The target is an SH3 domain-containing protein from Mannheimia, possibly a single domain of it.

Target sequence: MKLKITVDHKGEGAFPLFKQGSKIHLGKECDRYPNWFSCEIAGYTTYVPRHFVAQGKLLCDYNPTELAVKKDEIVNLIELCYGWAIVERDKDVGWLPCDILISNI

Starting nanobody (VHH), numbered sequentially along the chain: QVQLQESGGGLVQAGGSLRLSCAASGSNIIIGDVTWYRQAPGKQREWVATMFLSGRIGYASSVEGRFTLSRDNAKNTVYLQMNSLKPEDTAVYYCNLQTIDDSYWGQGTQVTVSS

A model of the two together, with the target as the first chain:
């Protein structure tokens, strides 16, 4: 599915790939994005969707890095996750909030 | 328009089983994430389980090992199989479909687990 960017997004964070089974400590649930939790993992502070974690461990590989994009760019949808999307632009993969995305007819 | 209809709720004794259904009309259920939530009277809504667009599934720790999500694409339906039910599972269960553009909710189905 192709999506169009509605506003520039600078992208935040540069995170490594966190491996399945990594120890992770959950903090508070995000007020703006339900089901996203603050967390600490491998010395980083970031956010994680609740379904990626059980019993203090990651259930899958996870890279929370956001993609930098400009208005009117086209990206391919990979996955939805509680108001965020994993998208692909050429070889680049990253997270974007659904708030800045629309379906591209 | 997209509509979701939950069904399969009812009264069951502790240790019993129920299967909930979330049937979609007006759109394919595979265009987004399908989530089950539950809410008991006087309590906040609780996340139960999600089937993601990729087909990956996540469960709340309180239900993992007892509840199972599945999907029948031909029937445009997601199922929640609930085994080893406990009185604390008593709630109204809601189905949600989250797409890029919109969020759709069903009316809810009551599950009551007696001791």
């Amino acid at each position: 599915m192709k999506l169009k960017i509605t506003v520039d997004h600078k992208g935040e964070g540069a995170f490594p790939l966190f491996k399945q089974g990594s120890k992770i400590h959950l903090g508070k649930e995000c007020d703006r994005y339900p089901n996203w939790f603050s967390c600490e993992i491998a010395g980083y502070t970031t956010y994680v969707p609740r379904h990626f974690v059980a019993q203090g461990k990651l259930l899958c590989d996870y890279n929370p890095t956001e993609l930098a994009v400009k208005k009117d760019e086209i990206v391919n949808l990979i996955e939805l996750c509680y108001g965020w999307a994993i998208v692909e632009r050429d070889k680049d993969v990253g997270w974007l909030p659904c708030d800045i995305l629309i379906s591209n007819i | 328009q997209v509509q979701l209809q939950e069904s399969g709720g009812g009264l069951v004794q502790a240790g019993g089983s129920l299967r909930l259904s979330c049937a979609a009309s007006g759109s394919n259920i595979i265009i987004g994430d399908v989530t089950w939530y539950r809410q008991a009277p006087g309590k906040q809504r609780e996340w139960v389980a999600t089937m993601f667009l990729s087909g990956r599934i996540g469960y709340a720790s309180s239900v993992e090992g007892r509840f199972t999500l599945s999907r029948d694409n031909a029937k445009n339906t997601v199922y929640l199989q609930m085994n080893s039910l406990k009185p604390e599972d008593t709630a109204v269960y809601y189905c949600n479909l989250q797409t890029i553009d919109d969020s759709y909710w069903g009316q809810g189905t009551q599950v009551t687990v007696s001791s």

All structures and outcomes here were computed rather than measured, with each effect judged by comparing predicted interfaces.

## Mutant 1: I100D

The swap put a negative charge in place of the binder's Ile100, in CDR3. The starting design could not be placed reliably on the target, so the isoleucine had no known partners. The mutant ranked lower and was dropped. Its placement was also uncertain, leaving no contacts to explain the result.

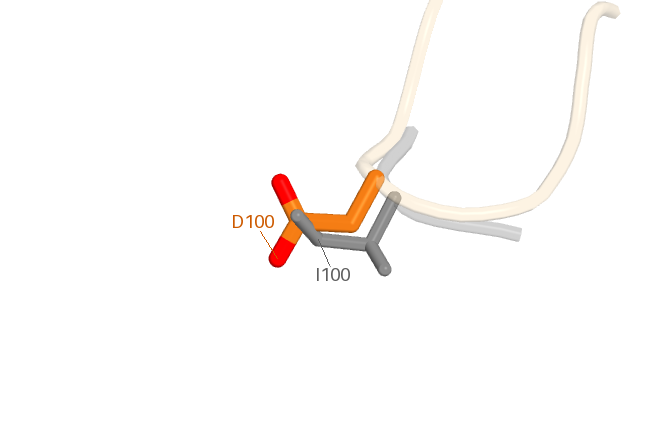
I100D, with the old binder laid onto the new pose, the old side chain gray and the new one orange; target residues, blue elsewhere, are too distant to be drawn. These views use one predicted model apiece and draw its polar contacts as dashes; the text counts only contacts that most of the models share.

## Mutant 2: I31D and D33S

In the binder's CDR1, Ile31 became aspartate and Asp33 became serine, moving a negative charge along the loop. Neither old residue had dependable contacts. Predicted affinity was about unchanged, and the start remained the running best. The model still found no clear way to dock the binder.

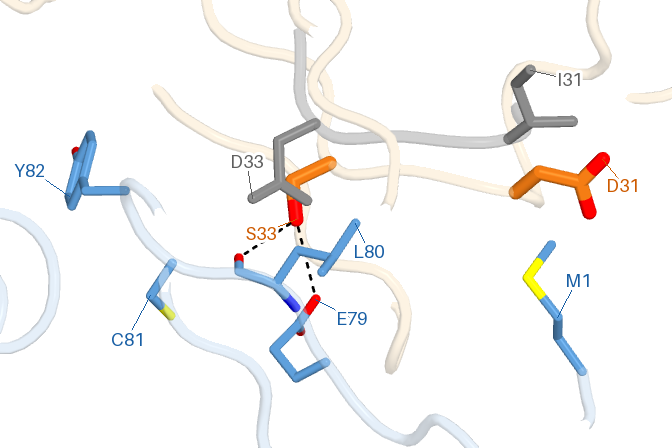
I31D and D33S, with target Met1, Glu79, Leu80, Cys81 and Tyr82.

## Mutant 3: F52W

The binder's Phe52, in CDR2 and without established partners, was enlarged to tryptophan. The calculation disfavored the swap, and it was discarded. With the pose still unresolved, the cost of the larger ring could not be traced to any contact.

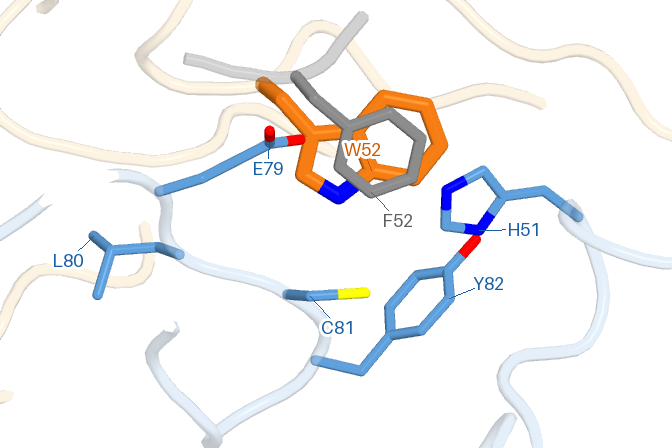
F52W, with target His51, Glu79, Leu80, Cys81 and Tyr82.

## Mutant 4: I100Y

The binder's Ile100, still with no known contacts, was exchanged for an aromatic tyrosine. Predicted affinity fell, so isoleucine stayed. As with aspartate, no trustworthy pose emerged to show why.

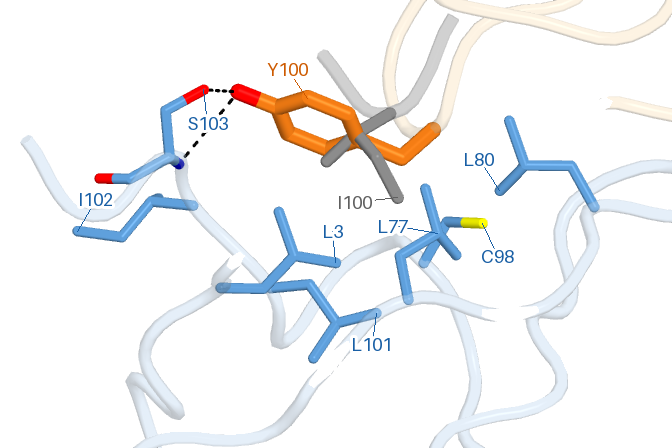
I100Y, with target residues including Leu3, Leu80, Cys98, Leu101 and Ile102.

## Mutant 5: G58L

Leucine replaced the binder's Gly58 in CDR2, which had no side chain and no assignable contacts. This mutant was favored by the calculation and became the running best.

The binder now took a defined pose, with Leu58 resting against target Phe52 and Cys60. The leucine probably supplied a hydrophobic anchor, covering nonpolar surface that glycine could not reach.

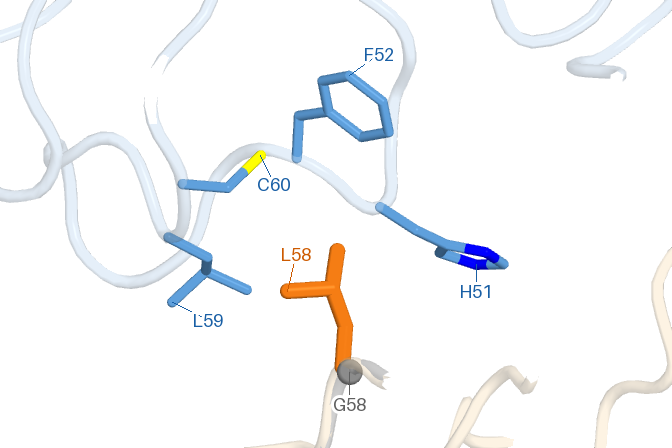
G58L, with the old binder laid onto the new pose, and target His51, Phe52, Leu59 and Cys60.

## Mutant 6: Q98E and I100L

Both swaps lay in the binder's CDR3. Gln98 had only grazed target Leu80, while Ile100 sat against target Leu3, Leu80, Cys98 and Leu101. Together the swaps were predicted to boost binding, and both were carried forward.

Glu98 still only grazed Leu80. Leu100 contacted target Cys98, Leu101 and Ile102, and the binder's Leu53 gained contact with target Glu79. Leucine's different branching may have suited the hydrophobic patch, but neither swap was made alone, so the credit belonged to the pair.

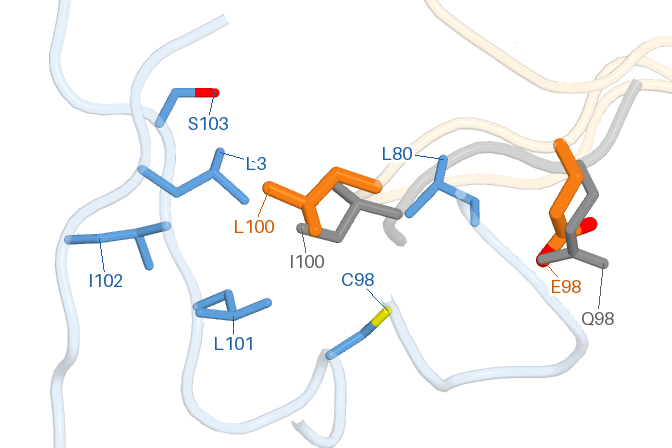
Q98E and I100L, with target Leu3, Leu80, Cys98, Leu101, Ile102 and Ser103.

## Mutant 7: T99I

The binder's Thr99, in CDR3 and in marginal contact with target Leu80, became isoleucine. The mutant ranked below the running best and was set aside. Ile99 touched Leu80 just as lightly, so the added hydrophobicity brought no new packing, and the contacts did not explain the decline.

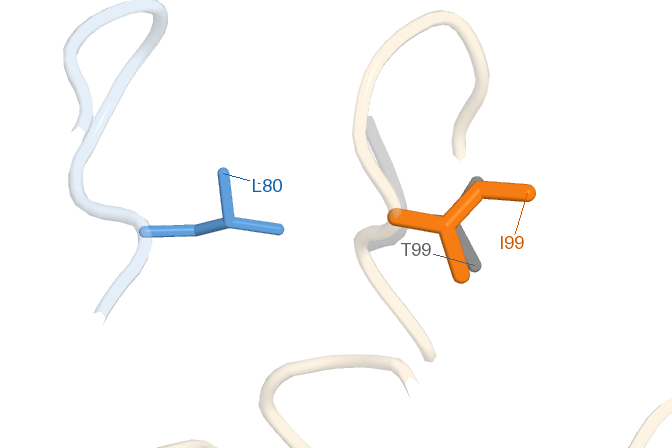
T99I, with target Leu80.

## Mutant 8: L53Q and R56Y

In the binder's CDR2, Leu53 had leaned on target Leu77 and Glu79. Arg56 had lain against target Cys60 and formed a salt bridge with Glu79. They became glutamine and tyrosine. Predicted affinity fell sharply, and neither swap was kept.

The model could no longer place the binder with confidence. Removing a nonpolar contact and a charge pair around Glu79 at once may have been too much, though their shares could not be separated.

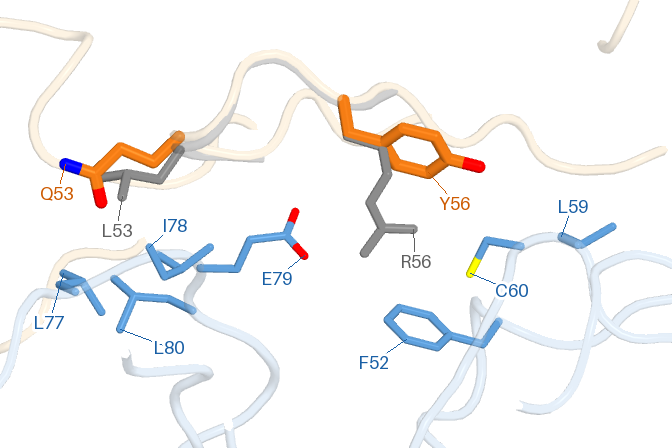
L53Q and R56Y laid onto the earlier design's pose, with target residues including Cys60, Leu77 and Glu79.

## Mutant 9: I31V, F52Q and L100Q

This mutant altered all three of the binder's CDRs. Ile31 had brushed target Leu80, Phe52 had lain against the target's own Phe52 and Glu79, and Leu100 had met target Cys98, Leu101 and Ile102. The combination was strongly disfavored by the calculation and was dropped.

The defined pose disappeared. Placing polar glutamines at two hydrophobic contacts seemed a likelier cause than trimming residue 31, but no swap was isolated.

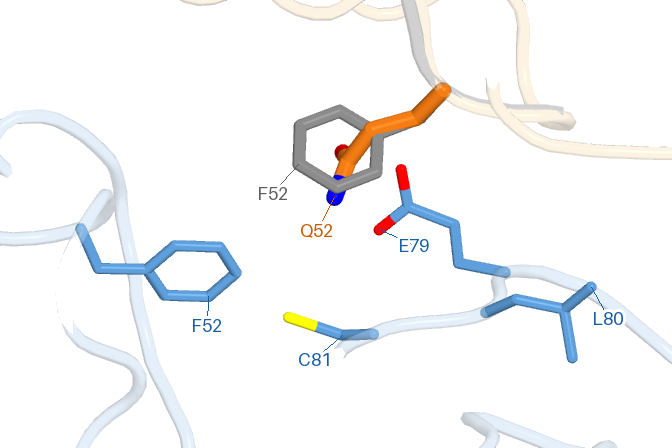
F52Q laid onto the earlier design's pose, with target Phe52, Glu79, Leu80 and Cys81.

## Mutant 10: D33E

The binder's Asp33, which rested on target Leu80, was lengthened to glutamate. The swap was predicted to diminish binding and was not retained. Glu33 made only glancing contact with target Leu80, Cys81 and Tyr82. The longer acid apparently gave up a close fit without finding a partner for its charge.

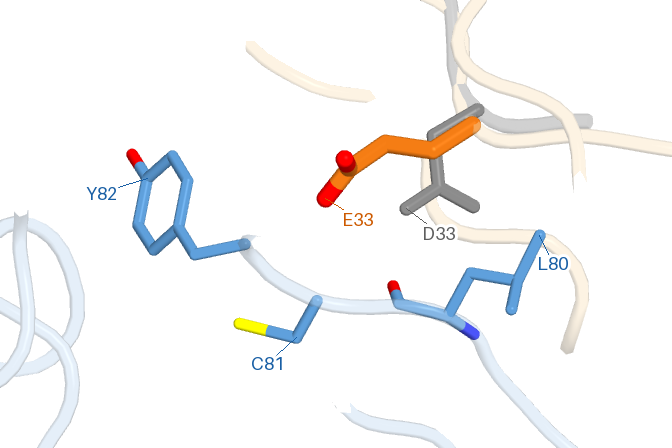
D33E, with target Leu80, Cys81 and Tyr82.

## Mutant 11: D33L, F52Y and L53V

Before these swaps, binder Asp33 contacted target Leu80, binder Phe52 contacted target Phe52 and Glu79, and binder Leu53 contacted target Leu77 and Glu79. The mutant ranked about level with the running best, which stayed in place.

Leu33 only skimmed target Leu80 and Cys81, Tyr52 kept the phenylalanine's partners, and Val53 shifted to Leu80. The binder's Glu98 gained hydrogen bonds to the backbone of target Tyr82 and Gly83. Gains and losses may have cancelled.

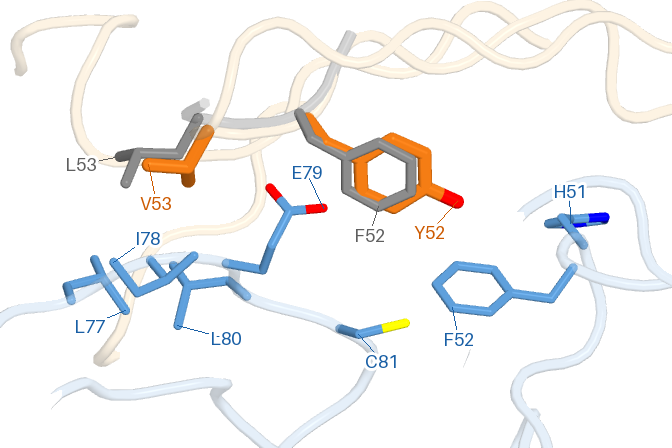
F52Y and L53V, with target residues including Phe52, Leu77, Glu79 and Leu80.

## Mutant 12: S54M and L100M

Methionine replaced two binder residues. Ser54, in CDR2, had sat against target Glu79 and hydrogen-bonded to it, and Leu100 had occupied the patch at target Cys98, Leu101 and Ile102. The mutant ranked far lower and was discarded.

No reliable pose remained. Methionine could not reproduce the serine's hydroxyl bond, and its flexible chain may have fitted the patch less well than leucine. Either swap, or both, could have been responsible.

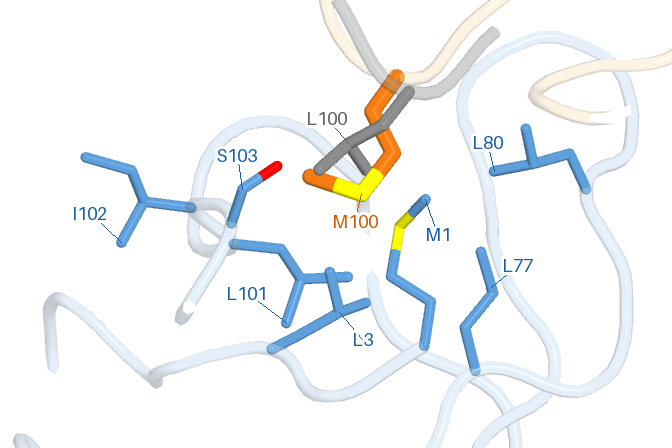
L100M, with target residues including Met1, Leu3, Leu80, Leu101 and Ile102.

## Mutant 13: D33T

The binder's Asp33, still lying against target Leu80, became threonine. Predicted affinity rose, making this the new running best.

Thr33 hydrogen-bonded to the backbone of Leu80. The binder's Phe52 also gained contact with target Cys81, while its Glu98 settled against target Tyr82 and bonded to that residue's backbone. A short, neutral side chain with a hydroxyl probably suited this stretch of main chain better than an acid. Serine had been tried here only with another swap and without a defined pose, so it offered no fair comparison.

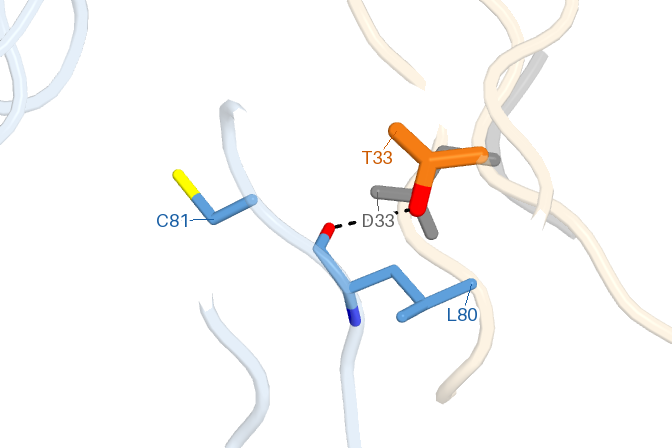
D33T, with target Leu80 and Cys81.

## Mutant 14: T33P, L58I and T99S

Binder Thr33 had bonded to the backbone of target Leu80, Leu58 had covered target Phe52, Leu59 and Cys60, and Thr99 had grazed Leu80. Swapping all three was predicted to diminish binding greatly, and the running best stood.

Pro33 touched Leu80 without the hydrogen bond, Ile58 retained only Leu59, and Ser99 stayed marginal. Binder Phe52 lost target Cys81. At target Glu79, binder Arg56 lost its salt bridge, and Ser54 traded packing for a backbone hydrogen bond. The losses at positions 33 and 58 plausibly both contributed.

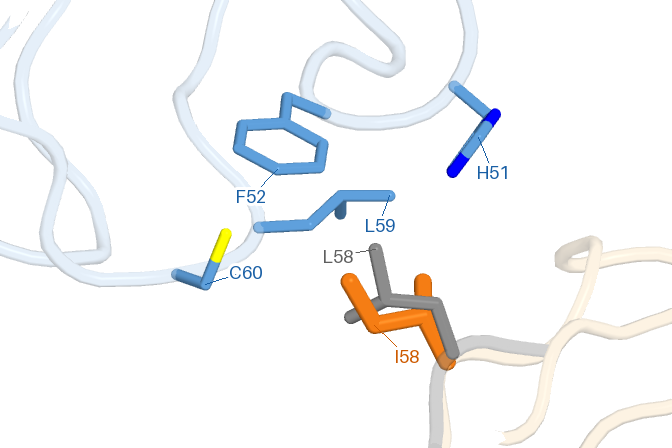
L58I, with target His51, Phe52, Leu59 and Cys60.

## Mutant 15: F52L and R56G

Two of the binder's CDR2 side chains were reduced. Phe52 had touched target Phe52, Glu79 and Cys81, and Arg56 had contacted target Cys60 and paired with Glu79. The calculation showed no real preference, so the pair was not adopted.

Leu52 kept only Glu79, and Gly56 made no lasting contact. However, the binder's framework Tyr37 gained a hydrogen bond to target Tyr82. The backbones of binder Leu53 and Ser54 also bonded to Glu79, although Ser54 lost its packing there. These bonds may have offset the losses, suggesting that the salt bridge was replaceable.

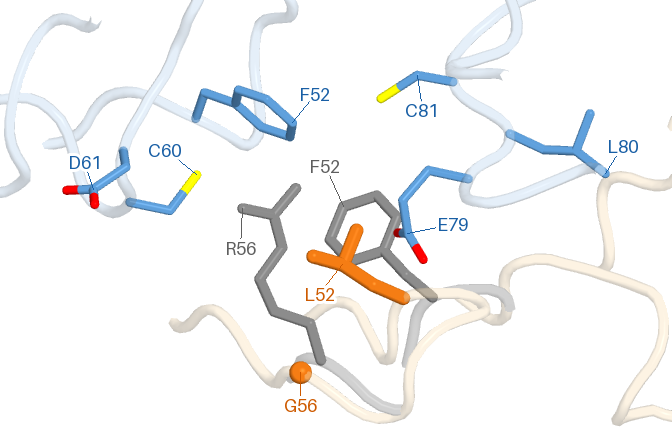
F52L and R56G, with target residues including Phe52, Cys60, Glu79 and Cys81.

## Mutant 16: F52L, D102G and S103Q

The swap of binder Phe52, which touched target Phe52, Glu79 and Cys81, was repeated with Arg56 left in place. It came with swaps at CDR3 Asp102 and Ser103, neither of which had a stable target contact. This mutant ranked higher, and all three swaps entered the running best.

Leu52 nestled against target His51, Phe52 and Glu79. Gly102 made no steady contact, and Gln103 just reached target Tyr82. Binder Tyr37 again bonded to Tyr82, while Leu53 gained target Ile78 and a backbone bond to Glu79. Ser54's packing and Arg56's salt bridge at Glu79 were lost. The Tyr37 and Leu53 bonds appeared in both F52L mutants, hinting that leucine let the binder reseat, but the improvement could not be assigned to one swap.

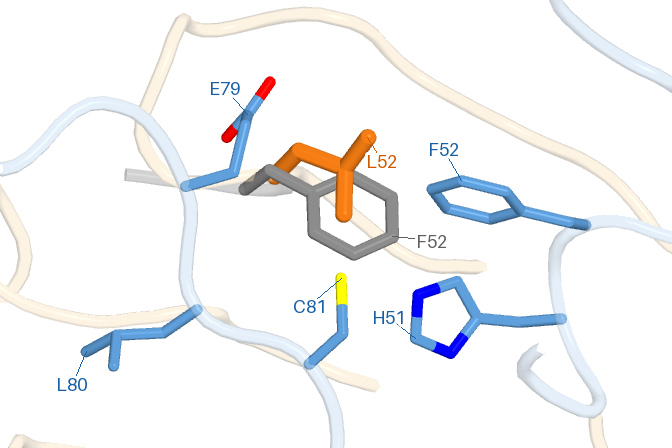
F52L, with target His51, Phe52, Glu79, Leu80 and Cys81.

## Mutant 17: L100E

Glutamate replaced the binder's Leu100, which now lay among target Leu3, Cys98, Leu101 and Ile102. Predicted affinity dropped steeply, and leucine was kept.

Glu100 left those partners, touching target Met1 and hydrogen-bonding to target Ser103 instead. Binder Leu58 also lost target Cys60. The charge was probably unwelcome in the hydrophobic patch, and the new bond did not make up for the lost packing.

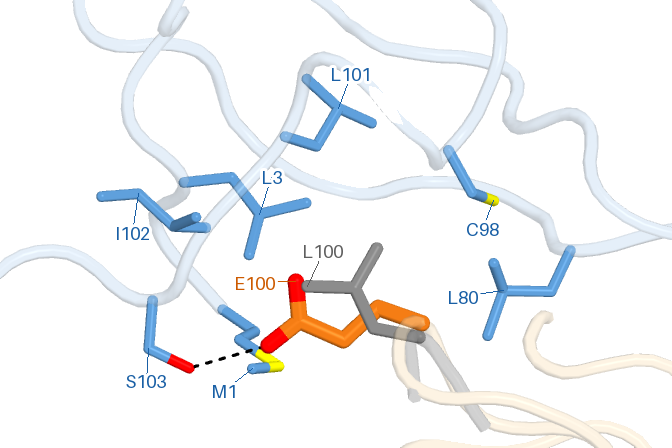
L100E, with target residues including Met1, Leu3, Cys98, Leu101, Ile102 and Ser103.

## Mutant 18: E98L

The binder's Glu98 had rested on target Tyr82 and hydrogen-bonded to the backbone of Tyr82 and Gly83. Its replacement by leucine was heavily disfavored by the calculation and went no further.

Leu98 contacted target Cys81 and Tyr82, but its side chain could not accept hydrogen bonds. Binder Tyr37 lost its bond to Tyr82 and moved against target His51, which binder Thr50 and Leu58 no longer touched. The carboxylate had probably secured this target loop and helped align the surrounding interface.

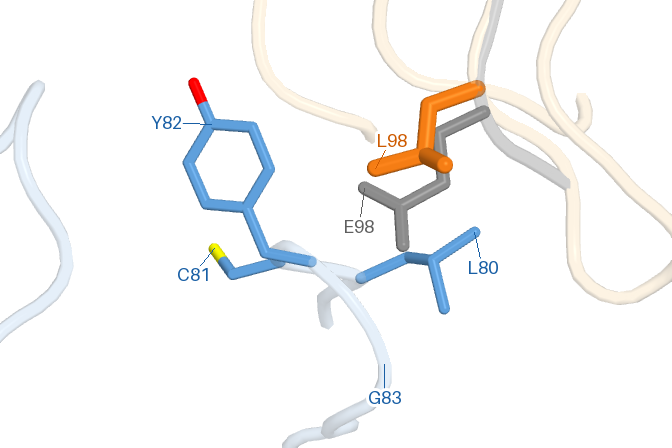
E98L, with target Leu80, Cys81, Tyr82 and Gly83.

## Mutant 19: L52D

The binder's Leu52, in contact with target His51, Phe52 and Glu79, became aspartate. The mutant ranked lower, leaving the running best unchanged.

Asp52 hydrogen-bonded to His51 and still touched Glu79, but lost target Phe52 and brought its negative charge close to that of Glu79. Binder Tyr37's bond to target Tyr82 and Ser54's backbone bond to Glu79 disappeared. Repulsion and lost nonpolar contact likely outweighed the new bond.

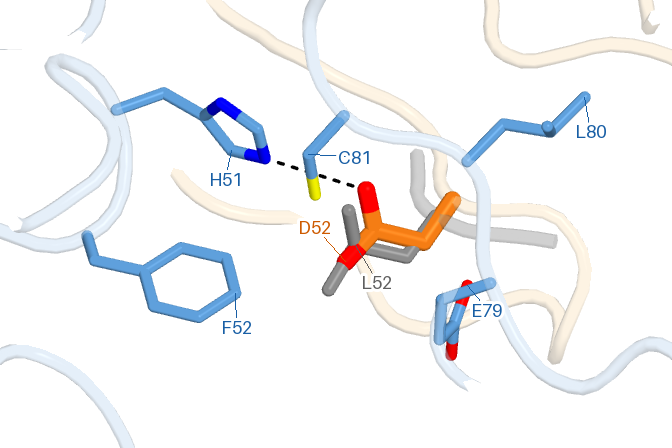
L52D, with target His51, Phe52, Glu79, Leu80 and Cys81.

## The overall best and what the target wants

The overall best was mutant 16, carrying D33T, F52L, G58L, Q98E, I100L, D102G and S103Q. It ranked far above the start and had a confidently predicted interface.

Final sequence: QVQLQESGGGLVQAGGSLRLSCAASGSNIIIGTVTWYRQAPGKQREWVATMLLSGRILYASSVEGRFTLSRDNAKNTVYLQMNSLKPEDTAVYYCNLETLDGQYWGQGTQVTVSS

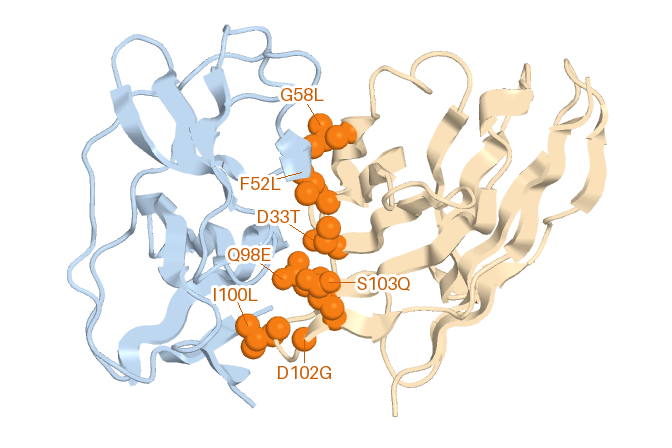
The whole final complex, with the target pale blue, the binder pale orange and the side chains that differ from the start as orange spheres.

The predictions favored hydrophobic anchors on two patches of the target. At His51, Phe52, Leu59 and Cys60, the binder's Leu58 had the clearest support, since that swap alone produced a defined pose. Binder Leu52, Trp47 and Thr50 shared this surface, with Arg56 touching Cys60. At target Leu3, Cys98, Leu101 and Ile102, the preferred residue was leucine at binder position 100.

Along target Glu79 to Gly83, the predictions favored well-placed hydrogen bonds. These came from a threonine at binder position 33 to the Leu80 backbone, a glutamate at 98 to the Tyr82 and Gly83 backbone, and framework Tyr37 to Tyr82. Glu79 was held by Ser54's hydroxyl and the backbones of Leu53 and Ser54, with no salt bridge needed, while Leu53's side chain lay along target Leu77 to Glu79.

Single swaps argued against an acid or tyrosine at binder position 100, aspartate or tryptophan at 52, glutamate at 33, leucine at 98 and isoleucine at 99, although the results for tyrosine, tryptophan and Asp100 came without a reliable pose. Pro33, Ile58, Gln52, Gln53, Met54, Tyr56, Gln100 and Met100 fared poorly only in combinations, so they remained suspect but individually untested. Overall, the predictions favored leucines on the target's nonpolar patches and polar side chains where its backbone offered a partner.